The target is a DUF551 domain-containing protein. Its site combines strands rich in hydrophobic side chains with loops that supply a tryptophan and backbone groups available for hydrogen bonding.

Target sequence: MDDNGNQWVNVEHRLPESKEGMWSKEVIALTDTGDVFKLSCMGSYWQRTKAFIDSGASKVTHWMPLNYPDD

The binder is a nanobody (VHH), starting from this sequence: QVKLQESGGGLVQPGESLTLSCAVSVRVSSFNHMGWYRQAPGKQREMVASIFSNGSLSYLDSVKGRFTVSRDNTKNTVKLQMNSLKPEDTAIYYCNALGISRDDIDNYWGQGTQVTVSS

Computed backbone of the complex, before any changes:
Amino acid sequence: MDDNGNQWVNVEHRLPESKEGMWSKEVIALTDTGDVFKLSCMGSYWQRTKAFIDSGASKVTHWMPLNYPDD
Amino acid sequence: QVKLQESGGGLVQPGESLTLSCAVSVRVSSFNHMGWYRQAPGKQREMVASIFSNGSLSYLDSVKGRFTVSRDNTKNTVKLQMNSLKPEDTAIYYCNALGISRDDIDNYWGQGTQVTVSS
């Protein structure tokens, strides 16, 4: 298998894990415009950073976990 | 340096077909996401069709059943087969490739190819 260990997740299938009323860990988010941002999610609500707003994107479609090595 | 070059656009009548092709200067298997986006005058760029690294595909709802995206790892190309074209499909179509590594997110775009479907 040539999997890279990170897989895009469709927001319609699963959202980043978060406790009720709390932001998720930051993830790599792909938008409907093809722009990519590091964003957090609260339930189904995605963080609206200035960069996100300025891109004109209306929604996140897919996300991928940020996988930095533990040191 | 990664380069993407679209081809295959043109002027067609409603109901006709076009095949767009995107030549990539590096192995297409190197990318986490590849796809086609389009932008019509006065509108925001929108996803048309995507190929994810695990082989799954995603399509804009209005093109499902009409458009098919594919990747040829041997020829380093990504193609978009567009059938049953409608005037609302008129746009500049862009090839996109997204590479994600530990240190960088690299989002590459081609220059675009015009597709015009006469009304």

None of these nanobodies has been made or assayed; all structures and binding effects are predictions. Residues are numbered sequentially along each chain, not by an antibody scheme.

In the starting model, the binder's CDR loops cover target Trp8, Ile28, Leu30 and Val36. Its framework meets the target stretch from Asp32 to Asp35, where binder Arg45 forms a salt bridge with target Asp35. Each step makes substitutions in the reference, the best binder so far, and is compared with it.

## Step 1: Phe52→Trp and Asp103→Ile

Phe52, in CDR2, rests against target Trp8, Leu30 and His62, while Asp103, in CDR3, has no stable contact. The variant ranks better and becomes the reference. Trp52 keeps the same partners, Ile103 stays unengaged, and framework Gln44 gains a hydrogen bond to target Ser58. A larger ring or the lost charge might help, but their effects cannot be separated.

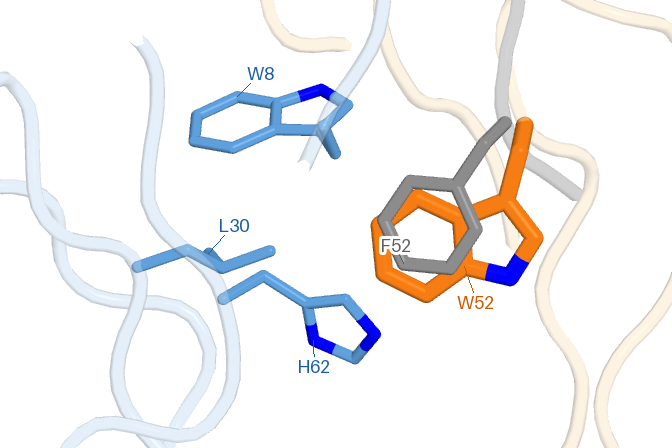
Phe52→Trp, with the old side chain in gray, the new one in orange, and target Trp8, Leu30 and His62 in blue. Dashes in these pictures mark polar contacts in a single prediction; only those that persist from model to model count as bonds in the text.

## Step 2: His33→Tyr and Asn54→Ser

His33, in CDR1, lies against target Leu30, and Asn54, in CDR2, grazes target Gln7. This pair scores far below the reference and is dropped. The binder can no longer be placed reliably, so its new contacts are unknown. Tyrosine may be too long for the histidine's space.

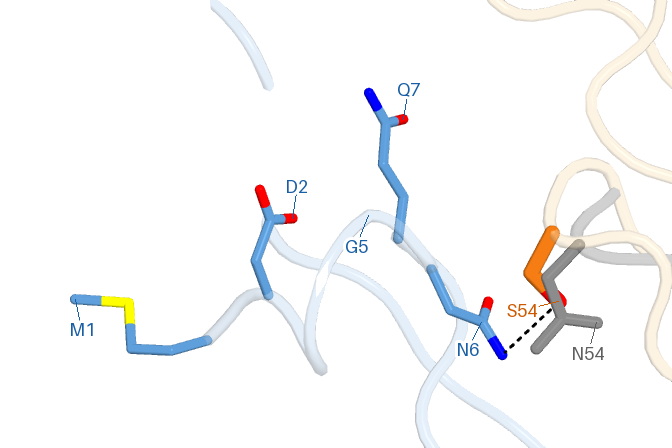
Asn54→Ser, with target Met1, Asp2, Gly5, Asn6 and Gln7.

## Step 3: Asn32→Leu and Ile105→Tyr

Asn32, in CDR1, makes a backbone hydrogen bond to target Trp8; Ile105, in CDR3, sits on target Ile28, Val36 and Lys38. Computed binding goes down sharply, and the reference stands. No dependable pose emerges. A bulky ring may crowd the target's strands, although the leucine could also be responsible.

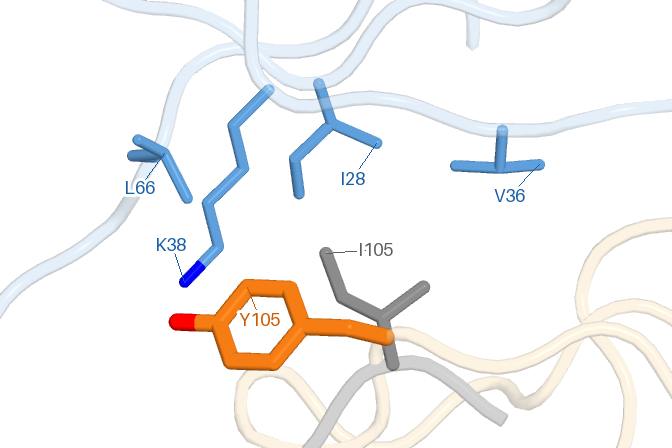
Ile105→Tyr, overlaid on the earlier pose, with target Ile28, Val36, Lys38 and Leu66.

## Step 4: Ser53→Arg and Asn107→Gly

Ser53, in CDR2, brushes target Asn6 and Gln7, while Asn107, in CDR3, hydrogen-bonds to the backbone of target Gly34. The variant ranks far worse and is discarded. Its placement is uncertain, but glycine has no side chain to supply that bond, and arginine may need more room than serine leaves.

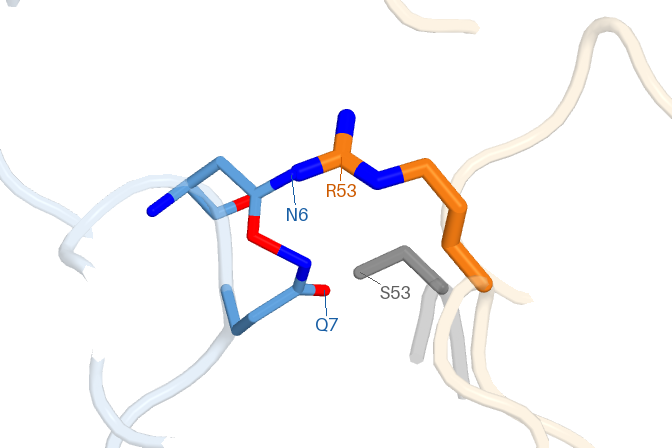
Ser53→Arg, overlaid on the earlier pose, near target Asn6 and Gln7.

## Step 5: Ile100→Val and Asn107→Thr

Ile100, in CDR3, contacts target Trp8, Ile28 and Met64; Asn107 bonds to target Gly34. Together the substitutions are predicted to be harmful, and neither is kept.

Val100 no longer reaches target Trp8, and Thr107 only skims target Val36. The hydrogen bonds from binder Asn32 and Gln44 to target Trp8 and Ser58 disappear, though binder Ile103 picks up target Lys38 and Tyr68. Both new side chains are shorter, so lost reach is a plausible cause.

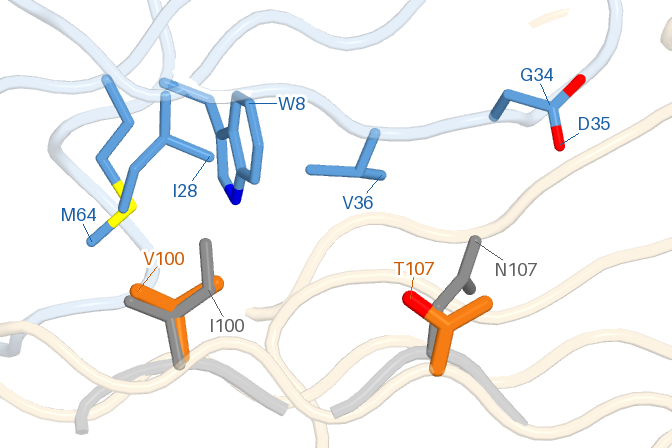
Ile100→Val and Asn107→Thr, with target Trp8, Ile28, Gly34, Asp35, Val36 and Met64.

## Step 6: Leu98→Met

Leu98, in CDR3, nestles against target Trp8 and Val36. With methionine, the design ranks far lower, so leucine stays. There is no trustworthy pose to inspect. Since both residues are hydrophobic, this lone substitution suggests that leucine's branched shape matters, and that a flexible, unbranched chain replaces it poorly.

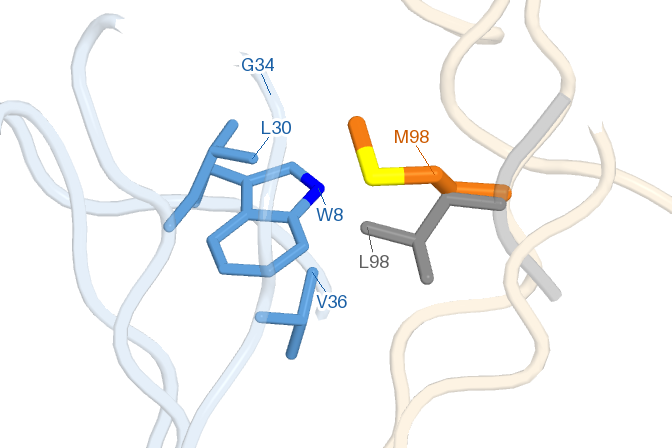
Leu98→Met, overlaid on the earlier pose, with target Trp8, Leu30, Gly34 and Val36.

## Step 7: Leu98→Tyr, Arg102→Lys and Ile105→Asn

Within CDR3, Leu98 touches target Trp8 and Val36, Arg102 leans on target Pro69, and Ile105 covers target Ile28, Val36 and Lys38. The combination scores far below the reference and is set aside. The pose is unresolved. Crowding by tyrosine, or a polar amide on a hydrophobic patch, could account for the loss.

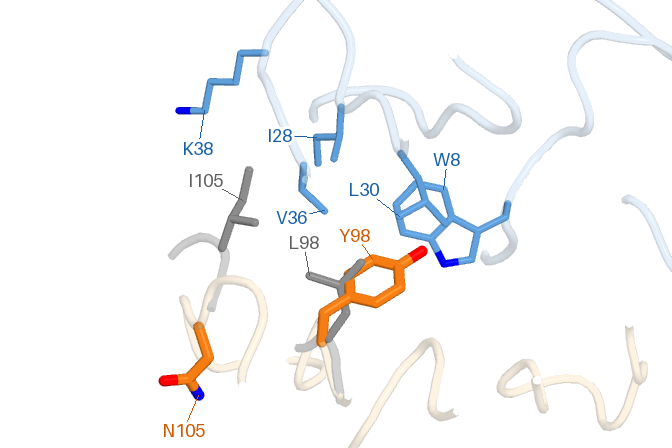
Leu98→Tyr and Ile105→Asn, overlaid on the earlier pose, with target Trp8, Ile28, Leu30, Val36 and Lys38.

## Step 8: Val28→Ile, Trp52→Phe and Gly99→Leu

Binder Val28 (CDR1) and Gly99 (CDR3) have no lasting contacts; Trp52 meets target Trp8, Leu30 and His62. Computed binding goes up, making this the reference.

The restored Phe52 touches target Trp8 and His62, binder Gln44 loses its bond to target Ser58, and binder Ile28 and Leu99 remain unengaged. These contacts do not explain the gain. Replacing glycine might stiffen CDR3, but that substitution is not isolated.

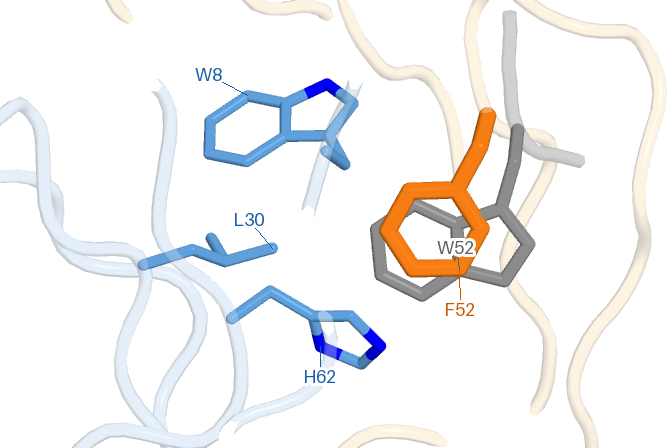
Trp52→Phe, beside target Trp8, Leu30 and His62.

## Step 9: Ser101→Tyr and Arg102→Lys

In CDR3, Ser101 has no regular partner and Arg102 rests on target Pro69. The variant ranks higher and takes over as the reference.

Tyr101 makes no stable contact, and Lys102 only grazes target Ile28, Leu66, Asn67 and Pro69. Binder Ile103, however, now forms a backbone hydrogen bond to target Lys38 and presses against target Leu66 and Tyr68. The benefit may be indirect, with the loop settling so that an unchanged neighbor engages.

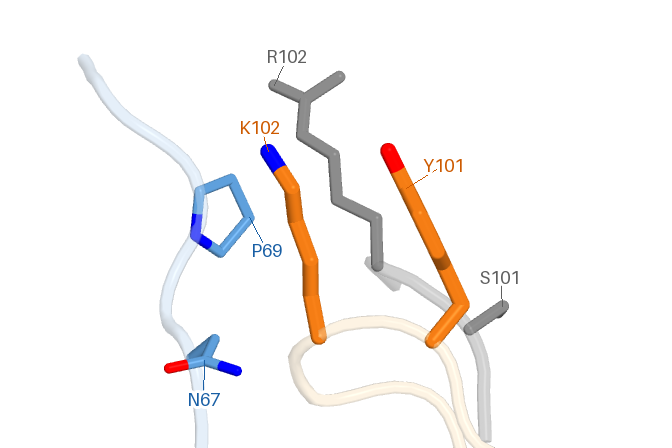
Arg102→Lys and Ser101→Tyr, with the old binder overlaid on the new pose, near target Asn67 and Pro69.

## Step 10: Asn32→Arg and Ile105→Val

Asn32 lies against target Trp8 and bonds to it through the backbone; Ile105 contacts target Ile28, Val36 and Lys38. The variant ranks about the same, leaving the reference unchanged.

Arg32 keeps the backbone bond and trades packing against target Trp8 for contact with target Met64 and a bond to the backbone of target Asn6. Val105 loses target Lys38. Gains and losses may cancel.

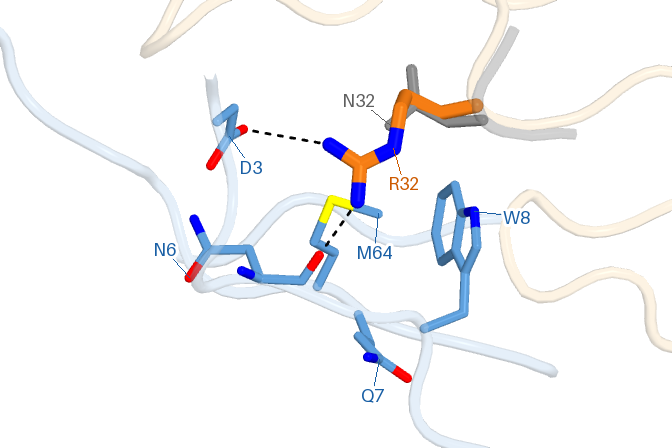
Asn32→Arg, with target Asp3, Asn6, Gln7, Trp8 and Met64.

## Step 11: Asn32→Trp, Phe52→His and Asn54→Tyr

Asn32 engages target Trp8, Phe52 touches target Trp8 and His62, and Asn54 now has no steady partner. The set is predicted to be very harmful and is rejected. No reliable complex results. Large rings may crowd the interface, or the more polar histidine may cover it less well.

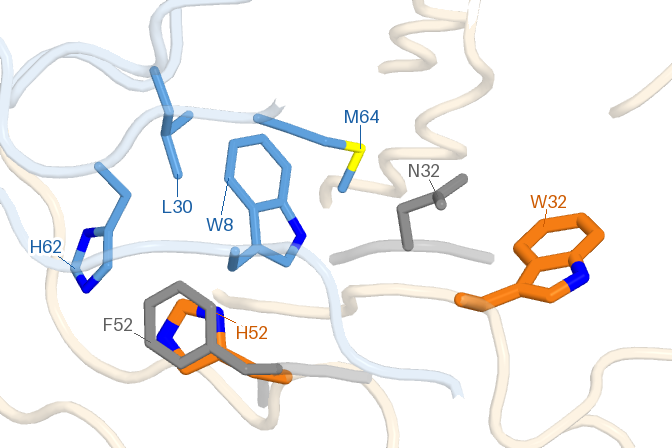
Phe52→His and Asn32→Trp, overlaid on the earlier pose, with target Trp8, Leu30, His62 and Met64.

## Step 12: Asn107→Arg

Asn107 hydrogen-bonds to the backbone of target Gly34. Arginine scores below the reference and is not adopted.

Arg107 preserves the bond and adds a salt bridge to target Asp35. Elsewhere, binder Tyr37 and Met47 gain contacts with target Gly34, and binder Phe52 with target Leu30. Yet binder His33 loses target Trp8 and Leu30, and Tyr37 loses target Thr33. Accommodating the salt bridge may shift the binder at the expense of more useful packing.

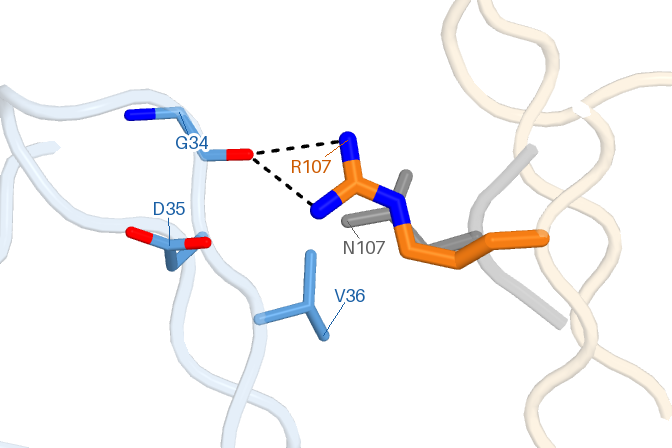
Asn107→Arg, beside target Gly34, Asp35 and Val36.

## Step 13: Asn107→Tyr

An aromatic ring now replaces the amide that bonds to target Gly34. Computed binding goes down steeply, and asparagine remains. Tyr107 finds no stable partner, although binder Met47 gains a backbone bond with target Asp32 and binder Phe52 reaches target Leu30. The lost bond to Gly34 probably contributes, but the arginine result suggests that fit matters too.

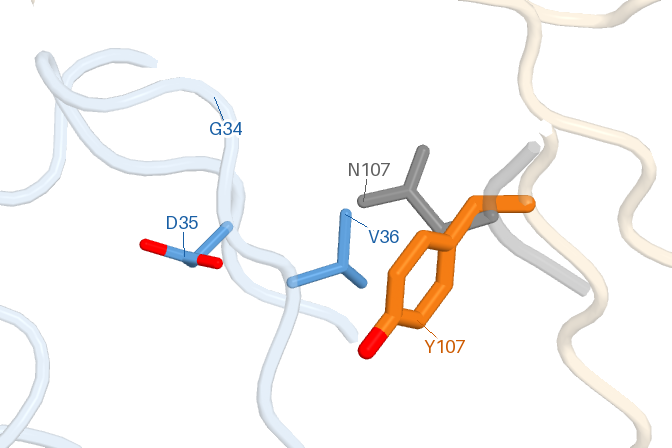
Asn107→Tyr, beside target Gly34, Asp35 and Val36.

## Step 14: His33→Ile and Ile100→Leu

His33 sits against target Trp8 and Leu30, and Ile100 against target Trp8, Ile28 and Met64. The pair ranks far worse and is not carried forward. Without a credible pose, the cause is conjecture: removing a flat ring and moving a branch point could each disturb the fit around target Trp8.

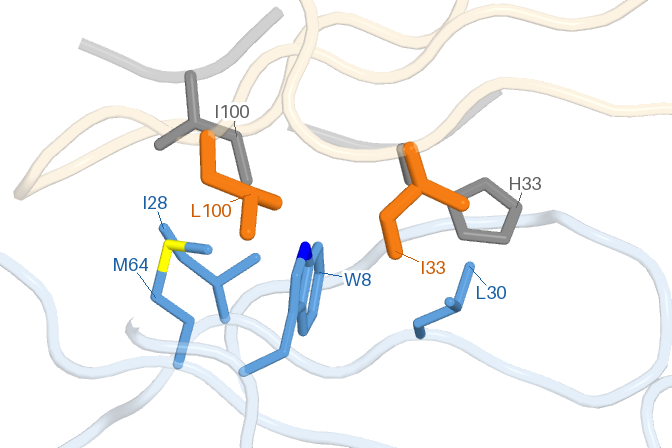
Ile100→Leu and His33→Ile, overlaid on the earlier pose, with target Trp8, Ile28, Leu30 and Met64.

## Step 15: Asn32→Asp and Leu98→Tyr

Both original residues touch target Trp8, and Leu98 also meets target Val36. The reference holds, as the variant scores far below it. Its binding geometry is uncertain. Every variant replacing Leu98 fares this way, which casts suspicion on the tyrosine, though partly burying aspartate's charge could also be costly.

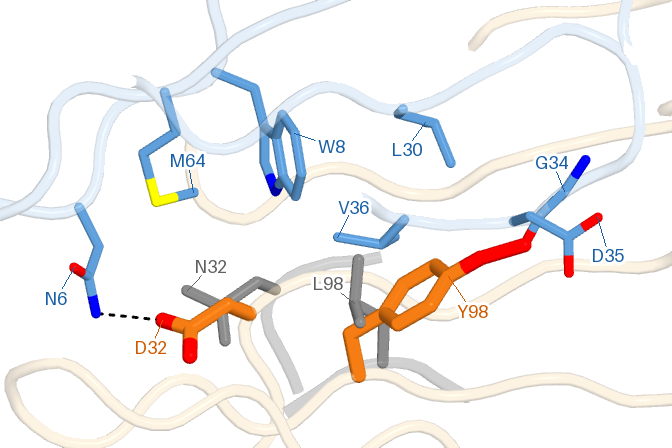
Asn32→Asp and Leu98→Tyr, with target Asn6, Trp8, Leu30, Gly34, Asp35, Val36 and Met64.

## Step 16: Phe52→Leu

The ring of Phe52 contacts target Trp8 and His62. Leucine ranks much lower, so phenylalanine is retained. Leu52 touches only target Trp8, and binder His33 loses its packing against target Trp8 and Leu30. A broad aromatic face seems needed to reach target His62, and may also support nearby packing.

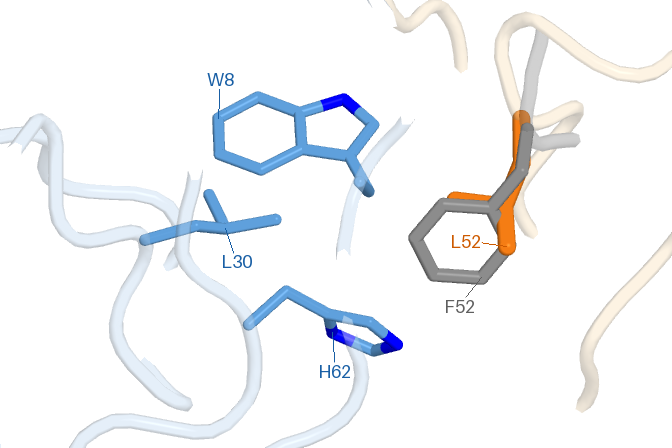
Phe52→Leu, with target Trp8, Leu30 and His62.

## Step 17: Lys102→Tyr

Lys102 makes only glancing contact with target Ile28, Leu66, Asn67 and Pro69. The substitution is predicted to be helpful and is kept. Tyr102 settles against target Asn67 and Pro69. Aromatic rings often stack well on proline, so tyrosine probably suits this loop better than a mobile lysine does.

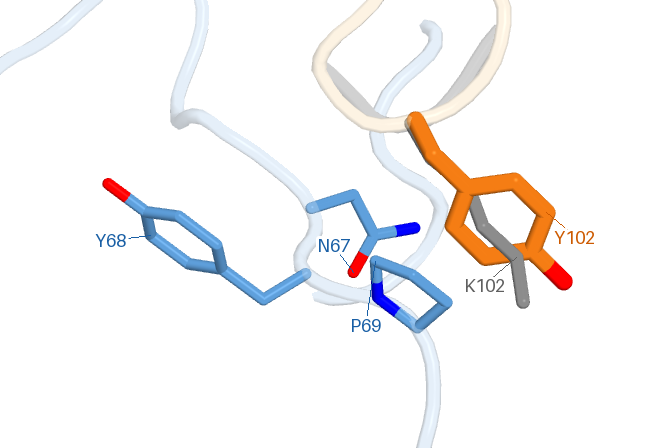
Lys102→Tyr, with target Asn67, Tyr68 and Pro69.

## The resulting design

The best design overall comes from step 17. It ranks far better than the start, with a confidently predicted interface, and carries Val28→Ile, Gly99→Leu, Ser101→Tyr, Arg102→Tyr and Asp103→Ile.

Final sequence: QVKLQESGGGLVQPGESLTLSCAVSVRISSFNHMGWYRQAPGKQREMVASIFSNGSLSYLDSVKGRFTVSRDNTKNTVKLQMNSLKPEDTAIYYCNALLIYYIDIDNYWGQGTQVTVSS

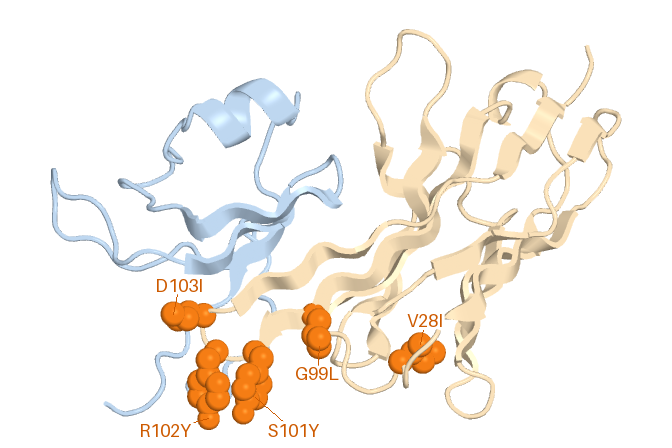
The final complex, with the target in pale blue, the binder in pale orange, and side chains that differ from the start as orange spheres.

## What this target wants

The predictions favor a closely fitted cover over target Trp8 and the nearby strands: binder His33, a large hydrophobic aromatic at 52, and branched aliphatic side chains at Leu98, Ile100 and Ile105. Binder Asn32 adds a backbone bond to target Trp8; arginine there is tolerated together with valine at 105.

Around target Thr33 to Asp35, they favor the compact amide of binder Asn107. Framework Tyr37, Gln44, Arg45 and Trp109 also contact this stretch, though alternatives to them are untested. Along target Leu66 to Pro69, the favored arrangement has tyrosine at binder position 102 and hydrophobic Ile103 beside it.

The predictions argue against replacing binder Leu98, removing the ring at 52, or enlarging 107, even to gain a salt bridge. Bulky or polar residues at 105 and replacements at 33 or 100 also look risky, although that evidence comes only from combined substitutions.